# Designing a nanobody against an Akkermansia tetratricopeptide repeat protein

The target is a tetratricopeptide repeat protein from Akkermansia sp. NBRC 115031, possibly a single domain of it.

Target sequence: RAATLGDPEAQFEIANTFQSIGDRKSAVTWLMKAAEQGFTRAQVNLGYCYETGDGVAKDLDKSAEWYNKAANLGNGEAKYLLDKLKERQR

Starting nanobody, numbered sequentially along the chain: EVQLVESGGGLVQPGGSLRLSCVGSGRNVRLGASGWYRQAPGQEPEFLARIESDGSTYYADSVKGRFTISRDLAKSTVYLQMDYLKPEDTAVYYCNAVILPENYMAWGQGTQVTVSS

The predicted pose of the binder on its target:
């Protein structure tokens, strides 16, 4: 079942649920659990949370770090987002 | 509460076409930057396409020239037109979008696309 606490896809879905009800800090907690296991969609979302300050304090270095991790795992959107983030910081 | 709902999946023959839709449900939903992903059984998720808030698009090399992302902002809908489908395109397809004005990223539940004779 997708409800096991160790399953990164289940953790990501729990994060989506918290996001949908506006509990952004809880959403980030669950995103981080899934992202730490290499779930690239969670890594992209977590990078976006740091880029915008959603549920965590805005931190562009952490944003770039998470986007880079997802990009290194082959996520093309993360590569694009990382490149765009670096361009804005110039 | 905002939900993204994908539709338009199904069974199609090789060489065929499908158009997927991703609709933001909820009162006064506005979609910002949006994208499409897919995941085949036993594979890593694959990013396919993104459309930015200003309308500019970006595609993964694997689908460039065959897939087209578009949107209808009045309907809060993002589309993926898929042409010249191959068995290798068989996967669950899901969308994401930034929800405005709240400015957070949401994901849909997915729709199955199966390319087989």
């Amino acid at each position: 079942r997708a409800a096991t606490l160790g399953d990164p896809e289940a953790q990501f879905e729990i994060a989506n649920t918290f996001q949908s009800i506006g509990d952004r800090k809880s959403a980030v907690t669950w995103l981080m659990k899934a992202a730490e296991q290499g779930f690239t969609r969670a890594q992209v979302n977590l990078g976006y949370c740091y880029e915008t300050g959603d549920g965590v304090a805005k931190d562009l270095d952490k944003s770039a770090e998470w986007y880079n991790k997802a990009a290194n795992l082959g996520n093309g959107e993360a590569k694009y987002l990382l490149d765009k983030l670096k361009e804005r910081q110039r | 509460e905002v939900q993204l709902v994908e539709s338009g999946g199904g069974l199609v023959q090789p060489g065929g076409s499908l158009r997927l839709s991703c609709v933001g449900s909820g009162r006064n939903v506005r979609l910002g930057a949006s994208g499409w992903y897919r995941q085949a059984p036993g594979q890593e998720p694959e990013f396919l396409a993104r459309i930015e808030s200003d309308g500019s698009t970006y595609y993964a090399d694997s689908v460039k020239g065959r897939f087209t992302i578009s949107r209808d902002l009045a309907k809060s809908t993002v589309y993926l037109q898929m042409d010249y489908l191959k068995p290798e395109d068989t996967a669950v397809y899901y969308c994401n979008a930034v929800i405005l004005p709240e400015n957070y990223m949401a994901w849909g539940q997915g729709t199955q696309v199966t390319v087989s004779s």

All structures and binding changes here are computed predictions, and none has been confirmed by measurement.

## 1. Position 52

What is the expected binding outcome of mutating the nanobody's E to H at position 52?

Binding is probably diminished. In the starting design, E52 in CDR2 hydrogen-bonds to the target's Y80 and packs against it. With histidine, the complex has no reliably predicted arrangement. A carboxylate accepts a hydrogen bond from tyrosine well, and a neutral ring may be a poor substitute. The starting design remains the running best.

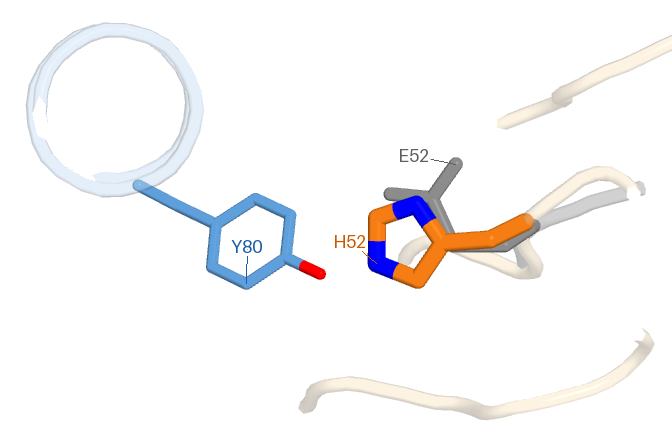
E to H at position 52 near the target's Y80, with the old side chain in gray, the new one in orange and target residues in blue. Dashes in these pictures mark polar contacts in a single prediction; the text goes by what most predictions agree on, which may be fewer bonds.

## 2. Positions 50 and 104

What do R to M at position 50 and Y to H at position 104 do to the interaction with the target?

They are predicted to loosen it. R50 in CDR2 forms a salt bridge with the target's E77 and lies against Y80, while Y104 in CDR3 rests on the target's Q19. The variant cannot be placed with confidence. Methionine cannot form a salt bridge, which is a plausible cause, but either mutation could be responsible. Neither is kept.

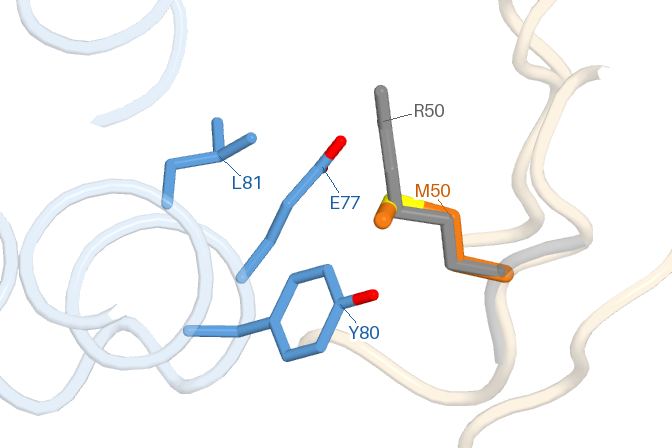
R to M at position 50, laid onto the earlier design's pose, with the target's E77, Y80 and L81.

## 3. Position 105

How would M to R at position 105 change the binder's engagement with the target?

It greatly strengthens predicted engagement. M105 in CDR3 only packs against the target's Y48. Arginine keeps that contact, packs against and hydrogen-bonds to the target's N45, and forms a salt bridge with E77. Its long stem seems to do methionine's job while its charged tip satisfies polar neighbors. This variant becomes the running best.

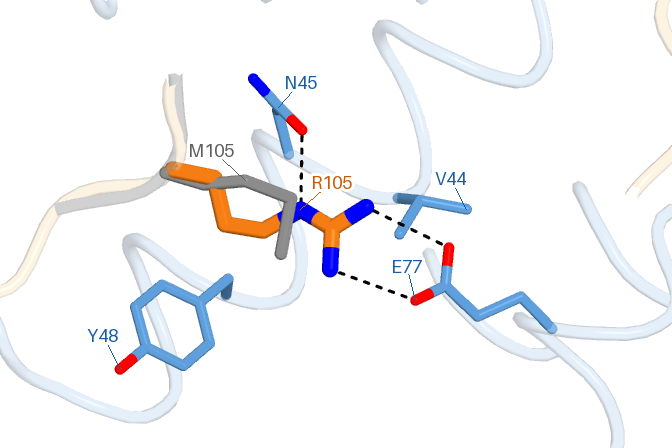
M to R at position 105, with the target's V44, N45, Y48 and E77.

## 4. Positions 50 and 58

What is the expected binding outcome of R to H at position 50 together with Y to F at position 58?

Binding is probably diminished. Both new CDR2 side chains still lie against the target's Y80, as the old ones do, but H50 lacks arginine's salt bridge to the target's E77. Histidine is shorter and mostly uncharged, so that loss is the likelier explanation, although the effect of F58 is not isolated. The running best stands.

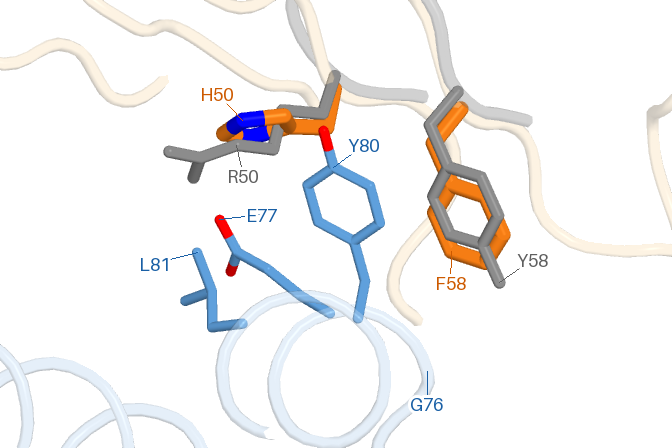
R to H at position 50 and Y to F at position 58, with the target's G76, E77, Y80 and L81.

## 5. Position 104

What does Y to M at position 104 do to the interaction with the target?

It is predicted to tighten it. Tyrosine packs against the target's Q19, whereas methionine touches both Q19 and R24. Next door, the backbone of the binder's R105 gains a hydrogen bond to the target's N45. A flexible, nonpolar side chain may fit along these long polar residues better than a ring does, letting CDR3 settle. M104 joins R105 in the running best.

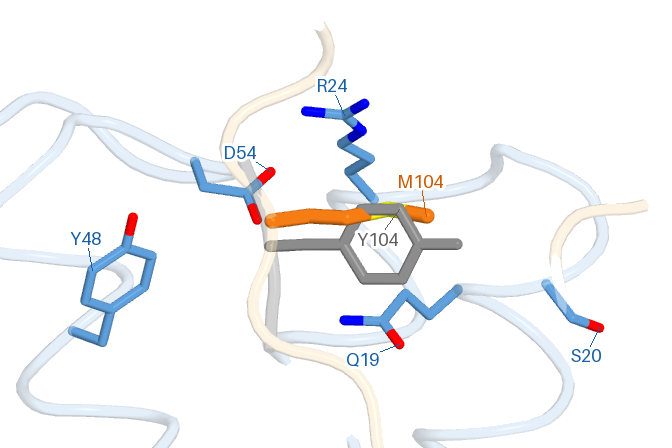
Y to M at position 104, with the target's Q19, S20, R24, Y48 and D54.

## 6. Position 50

How would R to F at position 50 change the binder's engagement with the target?

It sharply weakens predicted engagement. R50 packs against the target's E77 and Y80 and pairs with E77's negative charge. With phenylalanine, no dependable binding geometry emerges. This mutation stands alone and agrees with the methionine and histidine variants, suggesting that bulk cannot replace the salt bridge. Arginine stays.

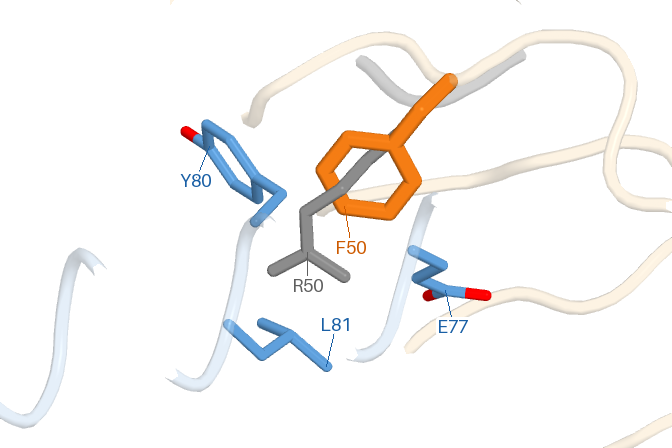
R to F at position 50, with the target's E77, Y80 and L81.

## 7. Position 104

What is the expected binding outcome of M to D at position 104?

Binding is probably diminished. Aspartate keeps methionine's contact with the target's Q19 and trades packing on R24 for a salt bridge, but it also sits near the target's negatively charged D54. The binder's N103 gains a backbone hydrogen bond to the target's Y48, while R105 loses its backbone bond to N45 and framework Y94 loses contact with the target's R41. Repulsion and these losses appear to outweigh the gains, so M104 is retained.

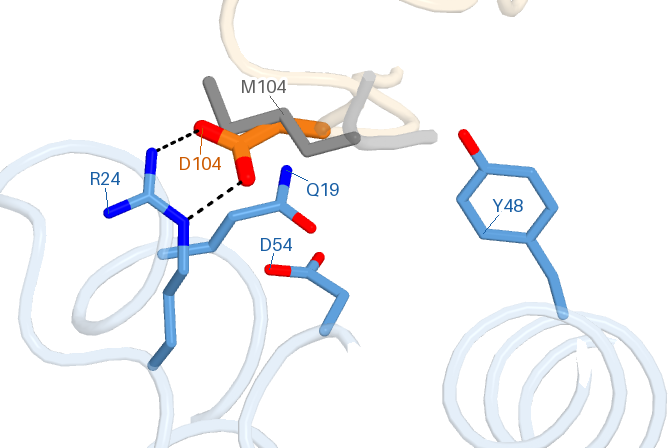
M to D at position 104, with the target's Q19, R24, Y48 and D54.

## 8. Position 102

What does E to Q at position 102 do to the interaction with the target?

Nothing notable is predicted, and the interaction holds. E102 in CDR3 only grazes the target's R24. Q102 hydrogen-bonds to R24 through its backbone, which needs no particular side chain. The negative charge here seems to contribute little, and the running best keeps E102.

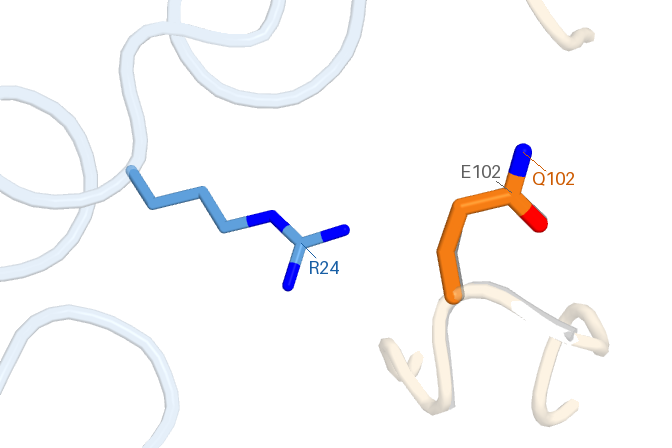
E to Q at position 102, with the target's R24.

## 9. Position 103

How would N to S at position 103 change the binder's engagement with the target?

It weakens predicted engagement. N103 in CDR3 hydrogen-bonds to the target's Y48 through its side chain, whereas the shorter serine does so through its backbone. The binder also loses Y94's contact with the target's R41 and R105's backbone bond to N45. Asparagine's reach may help hold the loop in place, and it is kept.

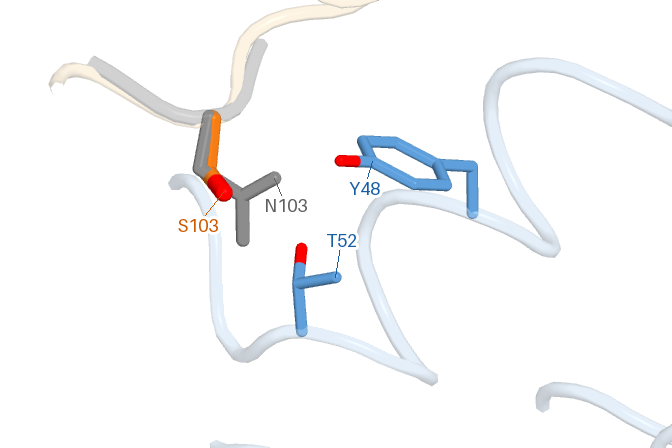
N to S at position 103, with the target's Y48 and T52.

## 10. Position 105

What is the expected binding outcome of R to G at position 105?

Binding is probably much diminished. R105's side chain engages the target's N45, Y48 and E77, and its backbone bonds to Q19 and N45. The glycine variant has no well-defined position on the target. Removing the side chain likely empties a central site and makes CDR3 floppier. The mutation is dropped.

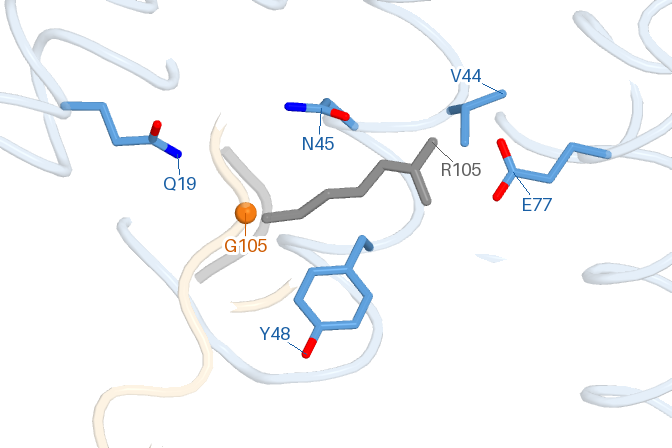
R to G at position 105, laid onto the earlier design's pose, with the target's Q19, V44, N45, Y48 and E77.

## 11. Position 58

What does Y to R at position 58 do to the interaction with the target?

It is predicted to loosen it severely. Y58 rests against the target's Y80, and with arginine the complex can no longer be modelled confidently. There are therefore no new contacts to explain the result, though a charged group may be ill suited to this packing role. The running best is unchanged.

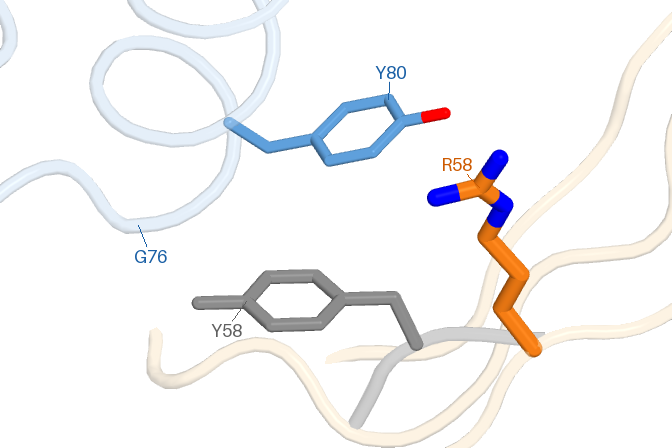
Y to R at position 58, with the target's G76 and Y80.

## 12. Positions 52 and 58

How would E to D at position 52 and Y to L at position 58 change the binder's engagement with the target?

They strengthen predicted engagement. Like glutamate, D52 hydrogen-bonds to and packs against the target's Y80, and L58 packs against it as tyrosine does. The same contacts persist, so they do not explain the gain. The smaller side chains may fit more comfortably, but neither can be credited alone. Both enter the running best.

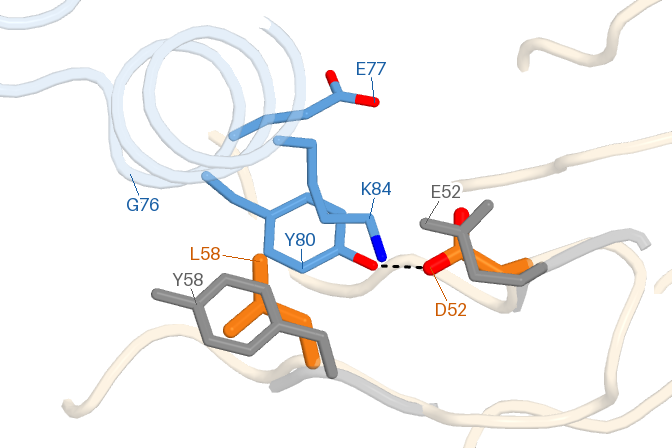
E to D at position 52 and Y to L at position 58, with the target's G76, E77, Y80 and K84.

## 13. Positions 98 and 105

What is the expected binding outcome of V to I at position 98 together with R to M at position 105?

Binding is probably diminished. I98 in CDR3 touches the target's Y48, as valine does. M105 packs against the target's V44, N45 and Y48 but gives up arginine's hydrogen bonds and its salt bridge to E77. The binder's N96 gains a hydrogen bond to E77, while its W107 loses packing on N45. Arginine's advantage in variant 3 points to position 105 as a cause, though I98 may contribute. Neither mutation is carried forward.

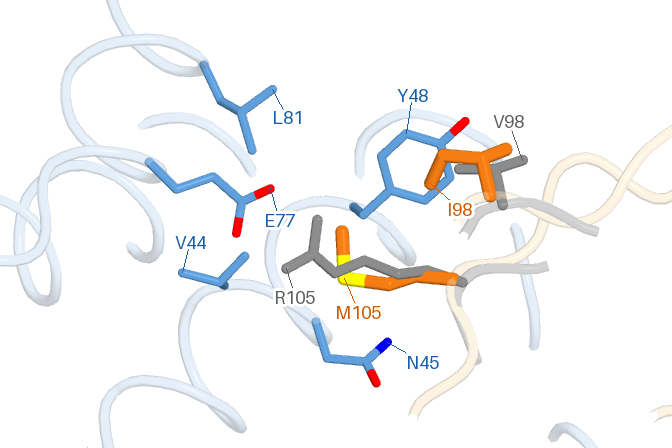
V to I at position 98 and R to M at position 105, with the target's V44, N45, Y48, E77 and L81.

## 14. Position 98

What does V to L at position 98 do to the interaction with the target?

It is predicted to loosen it greatly. Both side chains pack against the target's Y48, so the contacts offer no explanation. Since the isoleucine variant also fares worse, the site may have little room for anything larger than valine. V98 stays.

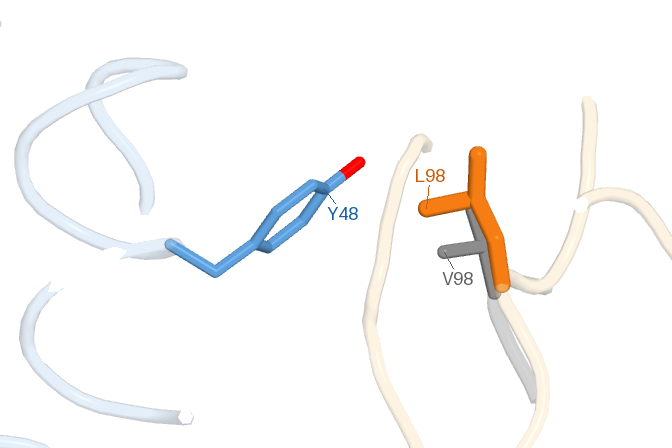
V to L at position 98, with the target's Y48.

## 15. Position 106

How would A to W at position 106 change the binder's engagement with the target?

It sharply weakens predicted engagement. A106 in CDR3 scarcely reaches the target's Q19. Tryptophan packs against Q19 and S20, but the binder's neighboring R105 loses its backbone hydrogen bond to the target's N45. The large ring may nudge the loop out of position, costing more than the added contact returns. Alanine is retained.

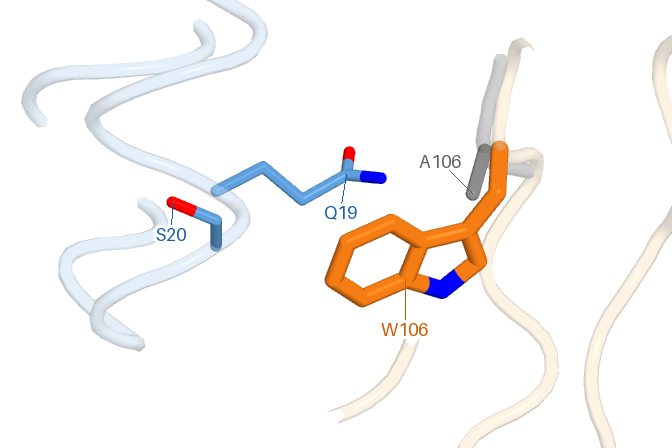
A to W at position 106, with the target's Q19 and S20.

## 16. Positions 102 and 105

What is the expected binding outcome of E to W at position 102 together with R to Y at position 105?

Binding is probably much diminished. Where E102 only brushes the target's R24, W102 makes backbone hydrogen bonds to Q19 and R24 and bonds to the backbone of S20. Y105 packs against the target's V44, N45, Y48, E77 and L81, but a hydrogen bond replaces the salt bridge to E77.

The whole binder also shifts. Its framework W107 gains packing on the target's V44 and E77, while its Y37 loses packing on R41 and hydrogen bonds to N75 and E77. The new contacts apparently fail to repay these losses, though the two mutations cannot be separated. Both are dropped.

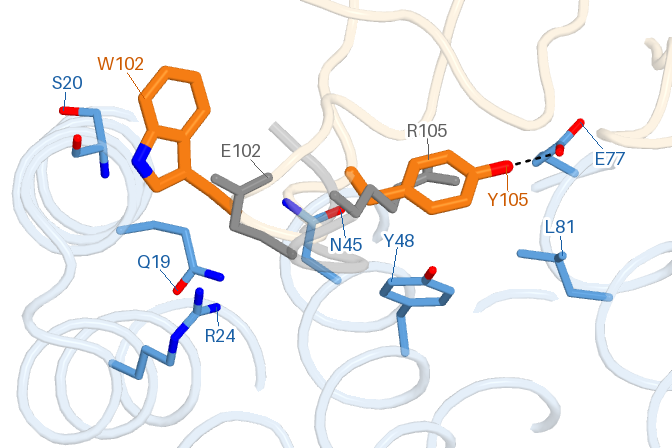
E to W at position 102 and R to Y at position 105, with the target's Q19, S20, R24, N45, Y48, E77 and L81.

## 17. Position 56

What does S to P at position 56 do to the interaction with the target?

The interaction is predicted to hold about as before. Neither serine nor proline at this CDR2 position makes lasting contact with the target, and the loop seems to tolerate the stiffer backbone. The running best keeps S56.

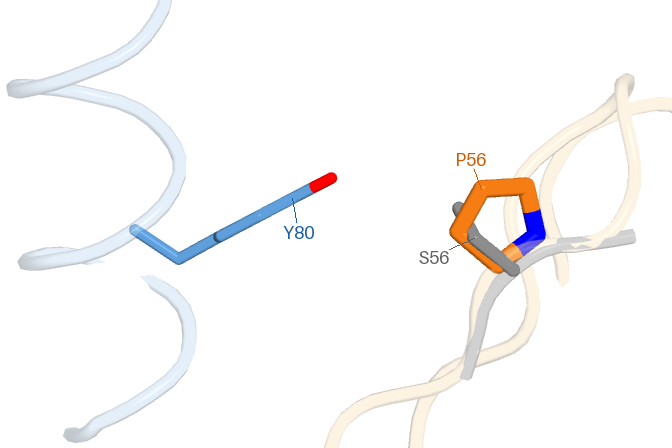
S to P at position 56, with the target's Y80.

## The best design

Variant 12 is the best overall, with a confidently modelled interface and far better predicted binding than the start. It carries E to D at position 52, Y to L at position 58, Y to M at position 104 and M to R at position 105.

Final sequence: EVQLVESGGGLVQPGGSLRLSCVGSGRNVRLGASGWYRQAPGQEPEFLARIDSDGSTLYADSVKGRFTISRDLAKSTVYLQMDYLKPEDTAVYYCNAVILPENMRAWGQGTQVTVSS

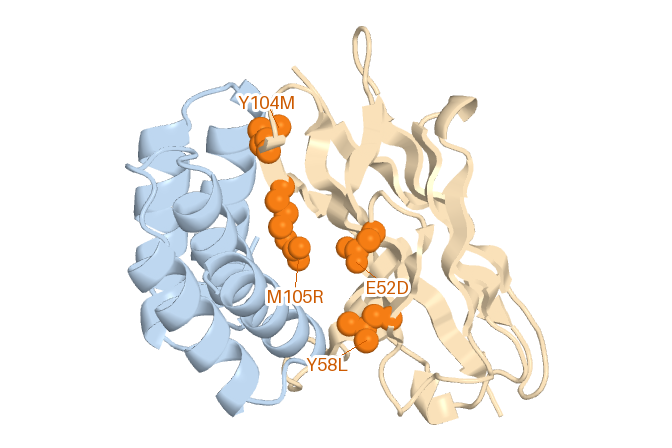
The final complex, with the target in pale blue, the binder in pale orange and side chains that differ from the start as orange spheres.

## What this target wants

The predictions favor arginine at binder positions 50 and 105, both paired with the target's E77. R105 also engages the target's N45 and Y48, and every variant that replaces either arginine fares worse. Around the target's Y80, they favor a carboxylate at binder position 52 and an uncharged packing residue at 58, with aspartate and leucine the best pair tried.

In CDR3, they favor a compact V98 and a hydrogen-bonding N103 against the target's Y48, with a flexible, nonpolar M104 against its Q19 and R24. The binder's framework Y37, F47 and W107 also support the modelled interface, though they are never varied. Glutamine at 102 and proline at 56 make little difference.

The predictions disfavor histidine at binder position 52, arginine at 58, larger side chains at 98, tryptophan at 106 and a negative charge at 104, near the target's D54. Extra contacts appear to be a poor trade when they disturb the hydrogen bonds and salt bridges to the target's N45 and E77.